Design review: an antibody Fv against an OmpR family regulator

The target is a DNA-binding response regulator of the OmpR family from Actinomycetes, and the sequence used may cover just one domain. Its site is a mostly helical surface, bordered by loop and strand, where exposed tyrosines lie beside positively charged arginines.

Target sequence: MRALLRRHDDGPPTLDLGERWLDVAGRRVVGGAEGPVELSGRECQLLHLFASHPRHVLTRDELRRRVFEDADSPGAVDTYVYYLRRKLGRGVVRTVRGLGYQMGSA

Starting Fv: VH: QVQLVQSGAEVKKPGSSVKVSCKSSGGSIRDYWISWVRQAPGQGLDWMGGIIAKFRDTAYAQKFQGRVTISADIFSNTAYMELNSLTSEDTAVYFCARALDIIDDDVLAVWGQGTTVTVSS VL: QSALTQPPAVSGTPGQRVTISCSGSDSNSGRYEVNWYQQFPGTAPKLLIYSNNQRPSVVPDRFSGSKSGTSASLAISGLQSEDEAEYYCAASDNNSYVIVFGGGTQLTVL

Binder residues carry H: for the heavy chain or L: for the light chain, and target residues have no prefix. Numbering runs sequentially along each chain and follows no antibody scheme. Every structure and binding effect described here is a computed prediction, and none is measured. Each round mutates the incumbent, the best design so far.

At the start, CDR-H2 lies against Thr79, Tyr82, Tyr83 and Arg86. CDR-H3 rests on Asp78, Val81 and Tyr101 and pairs its aspartates with Arg90 and Arg97, which the light chain also reaches.

Round 1. H:F55W enlarges the CDR-H2 phenylalanine that rests against Thr79, Tyr82 and Tyr83. With this mutation, the predicted affinity for the target stays about where it was. The pose changes, however: H:Trp55 meets Phe68, Ala76, Thr79 and Tyr80 and makes a backbone hydrogen bond with Arg42. The tie therefore does not show that tryptophan fits the original spot, and the starting design remains the incumbent.

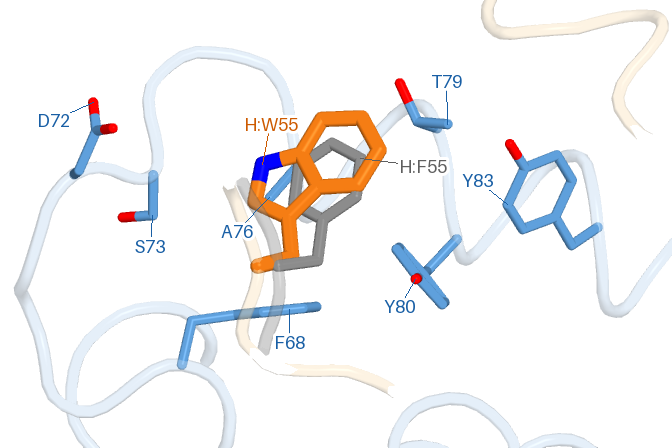
H:F55W near Phe68, Ala76, Thr79 and Tyr80, with the old binder laid onto the new pose, the old side chain gray, the new one orange and target residues blue. Only one of the repeated predictions is pictured each time, with dashes for its possible hydrogen bonds; the text counts only contacts that most of the models share.

Round 2. H:F55S/H:D105W replaces the same ring with a small polar group and puts tryptophan where a CDR-H3 aspartate forms a salt bridge with Arg90. The binder with this pair is predicted to be a far weaker hit than the incumbent. No reliable pose emerges. Lost aromatic packing, lost charge pairing and added bulk could each contribute, and both mutations are dropped.

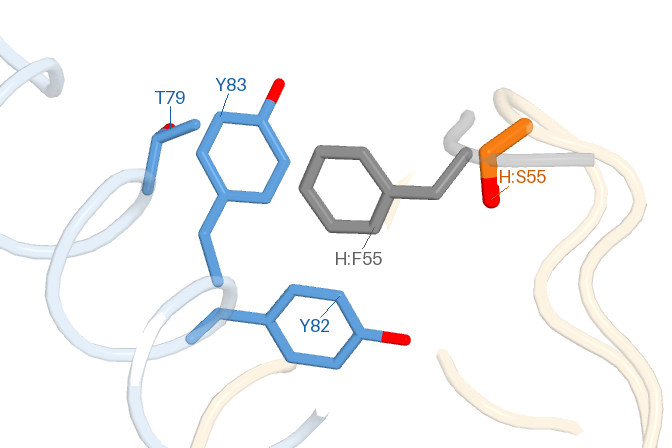
H:F55S beside Thr79, Tyr82 and Tyr83, with the variant laid onto the earlier pose.

Round 3. H:L108F alters a CDR-H3 leucine that has no consistent contact with the target. In this binder, the mutation does not appreciably alter predicted binding. The phenylalanine finds no lasting partner on the target either, which probably explains the tie. The incumbent keeps its leucine.

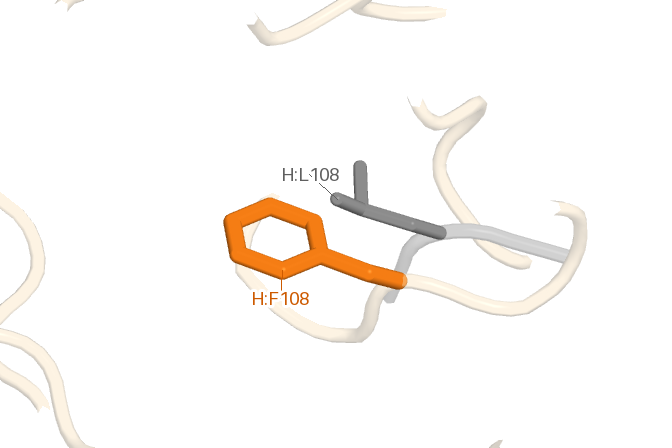
H:L108F, with no target residue close enough to draw.

Round 4. H:F55A trims the side chain lying on Thr79, Tyr82 and Tyr83 to a methyl group. As a result, predicted affinity decreases. The binder can no longer be placed with confidence. Because this mutation stands alone, it suggests that the ring supplies packing against the helix that alanine is too short to provide. H:Phe55 stays.

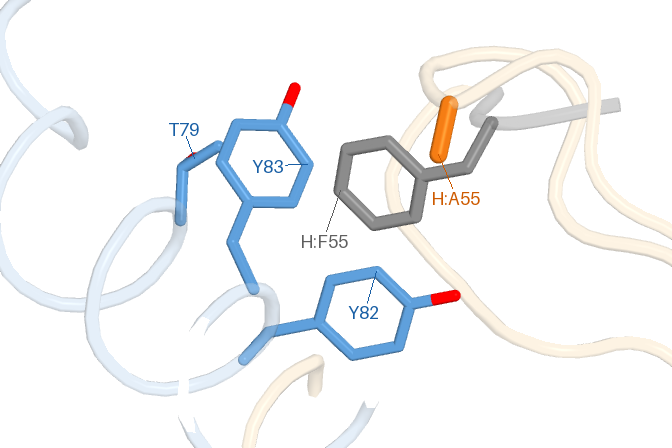
H:F55A with Thr79, Tyr82 and Tyr83.

Round 5. L:S51N swaps a CDR-L2 serine, hydrogen-bonded to Arg97, for a larger amide. With L:S51N, the modelled affinity for the target falls. The pose is uncertain, so the new contacts are unknown. Asparagine can also accept a hydrogen bond, but its reach and geometry may not suit this spot. The serine is retained.

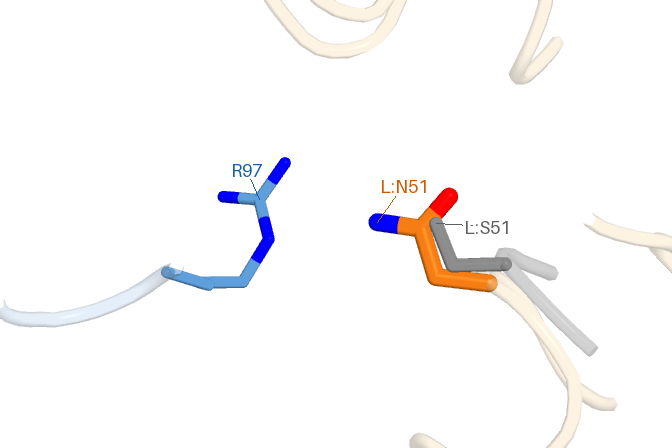
L:S51N with Arg97.

Round 6. H:D57E/L:Y97E changes two neighbours of Arg86. H:Asp57 forms a salt bridge with it and a hydrogen bond with Tyr82, while L:Tyr97 in CDR-L3 lies against Arg86 and Arg90 and hydrogen-bonds to the latter. The binder with both glutamates is a weaker predicted hit than the incumbent. It has no dependable pose and is set aside. Negative charge near arginines apparently cannot make up for altered shape, though neither mutation can be blamed individually.

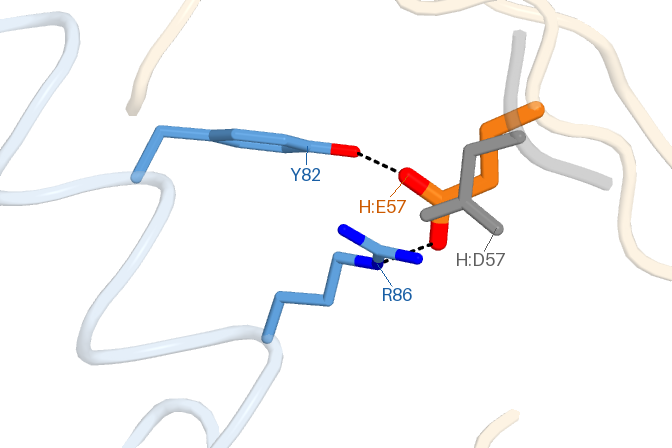
H:D57E with Tyr82 and Arg86.

Round 7. H:T58H/H:D105I replaces a CDR-H2 threonine that makes a backbone hydrogen bond with Arg86, along with the aspartate paired with Arg90. In this binder, the pair boosts predicted binding, and the variant becomes the incumbent. H:His58 has no stable target contact and H:Ile105 only grazes Arg90, so their own contacts do not explain the gain. Elsewhere, H:Ile52 settles on Tyr82, and H:Asp101 lies against Arg97, taking over its salt bridge from H:Asp104. Packing is lost between H:Asp57 and Arg86 and between H:Ile103 and Tyr101. The benefit may come from this rearrangement, but cannot be assigned to either mutation.

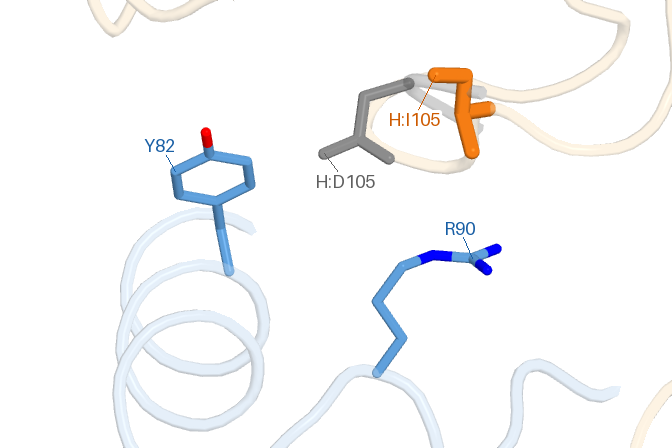
H:D105I with Tyr82 and Arg90.

Round 8. H:W33L shrinks a CDR-H1 tryptophan that only brushes Tyr82. As a result, computed affinity decreases sharply. No trustworthy pose remains, and so light a contact hardly accounts for the loss. The indole may brace the neighbouring binding loops in a way leucine cannot. The tryptophan is kept.

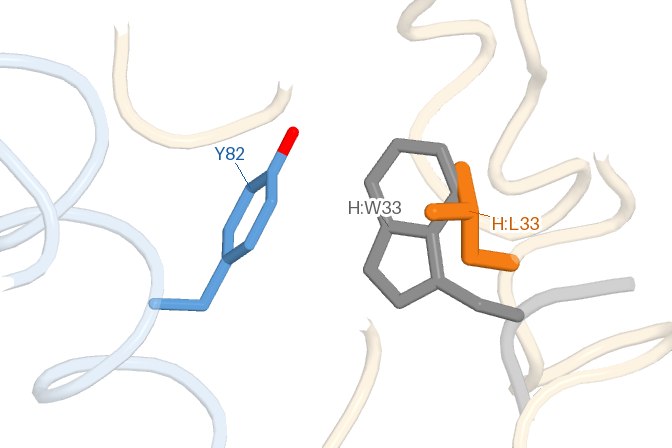
H:W33L with Tyr82.

Round 9. L:Y32D puts an acid in place of a CDR-L1 tyrosine that now just skims Arg90 and Gly91. With this mutation, predicted affinity falls. L:Asp32 makes no sustained contact, despite the nearby arginine. H:Ile52 leaves Tyr82, and Arg97 trades H:Asp101 for its earlier partners H:Asp104 and L:Gln54. The tyrosine may help hold the arrangement reached in round 7, and it stays.

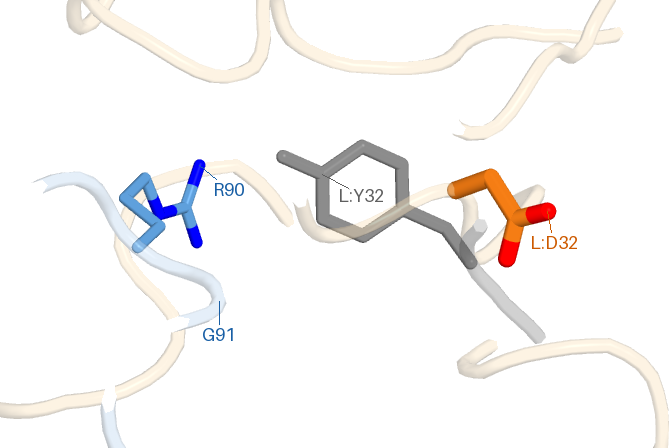
L:Y32D with Arg90 and Gly91.

Round 10. H:D104E/H:L108F lengthens the CDR-H3 acid, which now has a salt bridge to Arg85 and a hydrogen bond to Thr95, and again changes the leucine without a regular target partner. The binder with this pair is a stronger predicted hit than the incumbent and replaces it. H:Glu104 keeps both polar contacts and also presses against Thr95, while H:Asp101 loses its packing with Arg97. H:Phe108 still does not engage the target. Its neutral showing in round 3 makes the glutamate's extra reach the likelier cause, but that test used a different background, so the credit is uncertain.

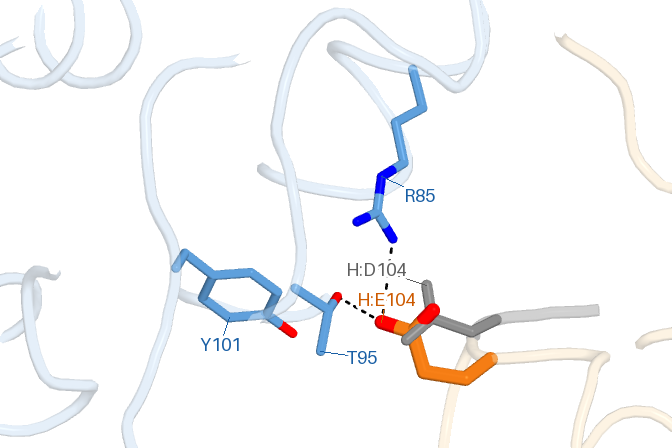
H:D104E with Arg85, Thr95 and Tyr101.

Round 11. H:D57I gives a branched hydrocarbon side chain to the CDR-H2 position that hydrogen-bonds to Tyr82. In this binder, the mutation greatly reduces predicted binding. The pose is unresolved, but isoleucine's side chain cannot accept a hydrogen bond and may leave the tyrosine hydroxyl without a partner. Round 6 is also compatible with a preference for the short acid, which is retained.

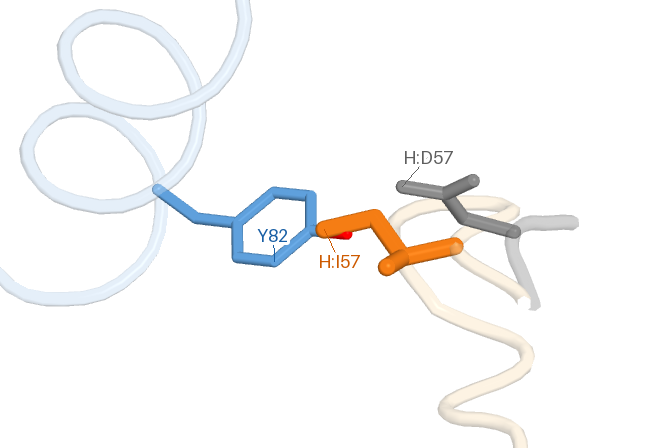
H:D57I beside Tyr82, with the variant laid onto the earlier pose.

Round 12. H:I103L/L:S96L changes a CDR-H3 isoleucine nestled against Asp78, Val81 and Tyr82, and a CDR-L3 serine with a backbone hydrogen bond to Arg90. As a result of the pair, expected affinity decreases steeply. H:Leu103 keeps Asp78 and Tyr82 but loses Val81. L:Leu96 disengages, and neighbouring L:Asn95 loses its hydrogen bond to the Gly91 backbone. Altered branching may spoil the fit on the helix while added bulk displaces CDR-L3, but the effects cannot be separated. Neither mutation goes forward.

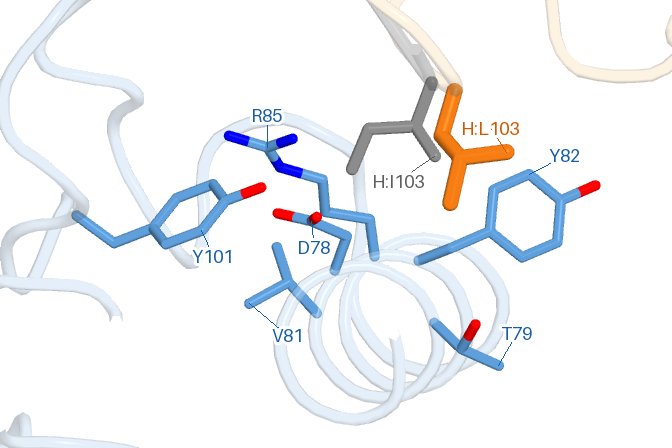
H:I103L with Asp78, Val81, Tyr82 and nearby target residues.

Round 13. H:I105P introduces proline where the CDR-H3 isoleucine makes glancing contact with Arg90. With H:I105P, the predicted affinity for the target rises, giving a new incumbent. The proline sits against Arg90, and H:Trp33 now packs against Tyr82. Proline's restricted backbone may hold the loop in a shape suited to binding, while its compact ring may allow a closer approach.

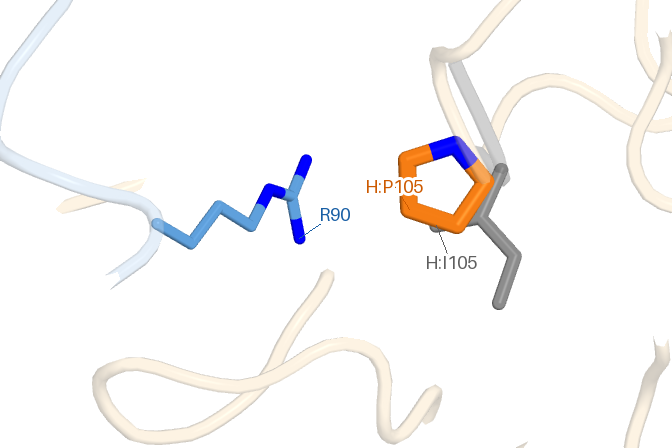
H:I105P with Arg90.

Round 14. H:F55I/L:Y97N replaces two aromatic residues. H:Phe55 now covers Thr79, Tyr82, Tyr83 and Arg86, with a backbone hydrogen bond to Arg86, and L:Tyr97 lies against Tyr82 and Arg90. The binder with these mutations is a far weaker predicted hit than the incumbent. It yields no convincing pose and is discarded. Loss of flat packing surfaces around Tyr82 is a plausible cause, consistent with rounds 2, 4 and 6, though each ring's share is unknown.

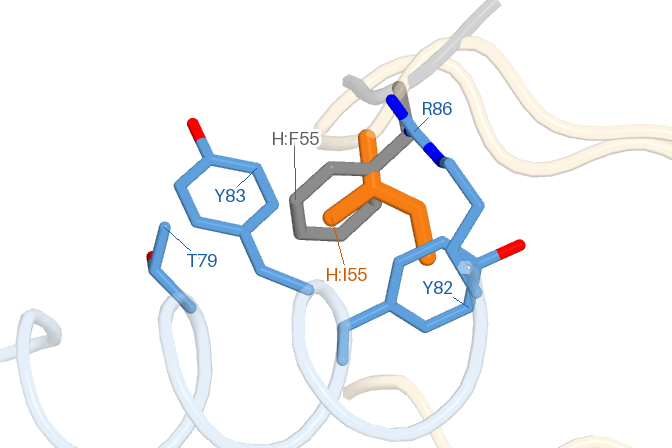
H:F55I beside Thr79, Tyr82, Tyr83 and Arg86, with the variant laid onto the earlier pose.

Round 15. H:R56D reverses the charge of a CDR-H2 residue with no persistent target contact. In this binder, the mutation leaves modelled binding essentially unaltered. The aspartate also stays unengaged, which suggests that charge matters little here, even between two contacting residues. The incumbent stands.

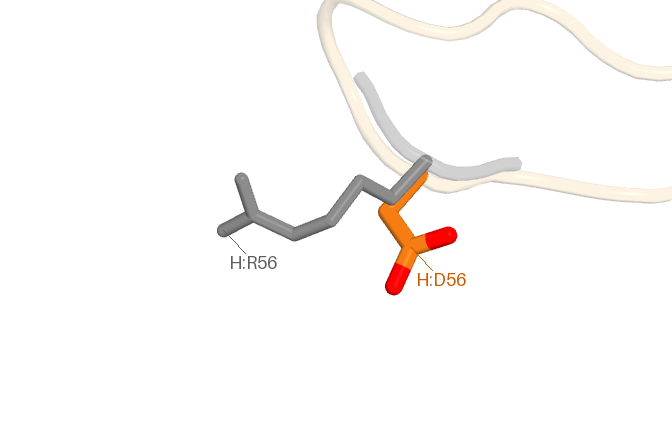
H:R56D, with no target residue close enough to draw.

The best design overall is the one from round 13. Relative to the starting Fv it carries H:T58H/H:D104E/H:D105P/H:L108F, and it is predicted to bind far better, with a confidently modelled interface.

Final Fv: VH: QVQLVQSGAEVKKPGSSVKVSCKSSGGSIRDYWISWVRQAPGQGLDWMGGIIAKFRDHAYAQKFQGRVTISADIFSNTAYMELNSLTSEDTAVYFCARALDIIEPDVFAVWGQGTTVTVSS VL: QSALTQPPAVSGTPGQRVTISCSGSDSNSGRYEVNWYQQFPGTAPKLLIYSNNQRPSVVPDRFSGSKSGTSASLAISGLQSEDEAEYYCAASDNNSYVIVFGGGTQLTVL

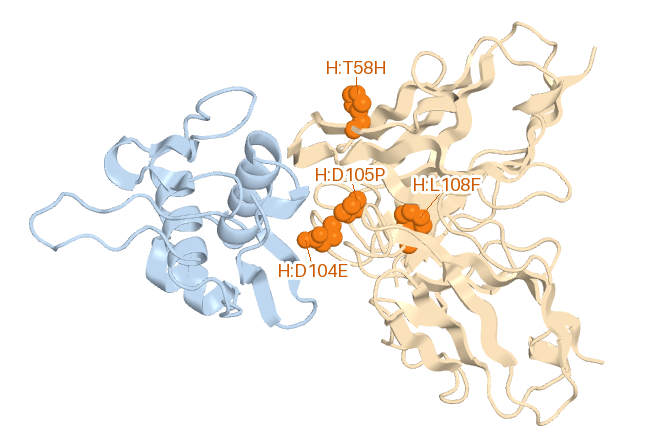
The whole final complex, with the target pale blue, the binder pale orange and side chains that differ from the start shown as orange spheres.

The predictions favor a binder that surrounds Tyr82 with aromatic and branched hydrophobic side chains: H:Trp33, H:Ile52, H:Phe55, H:Ile103 and L:Tyr97. H:Asp57 adds a hydrogen bond to the same tyrosine. Single mutations support tryptophan at H:33, phenylalanine at H:55 and aspartate at H:57, whereas the case for H:Ile103 and L:Tyr97 rests on paired changes.

The arginines call for different partners. In the best model, Arg85 pairs with the long acid H:Glu104, which also reaches Thr95. Arg97 gathers H:Asp101, H:Asp106 and L:Glu33, along with a hydrogen bond from the small L:Ser51. Arg90 is held without a salt bridge, through packing by H:Pro105, L:Tyr32 and L:Tyr97 and hydrogen bonds from L:Ser92, L:Asn95 and L:Ser96.

The predictions argue against shrinking the aromatics around Tyr82, making H:57 hydrophobic, enlarging L:Ser51, or trading light-chain tyrosines for acids merely because arginines are near. Tryptophan at H:55 shifts the pose for no predicted gain, and the lone changes tried at H:56 and H:108 do little. The favored binder has acids where they meet an arginine directly and close-fitting side chains around Tyr82 and Arg90.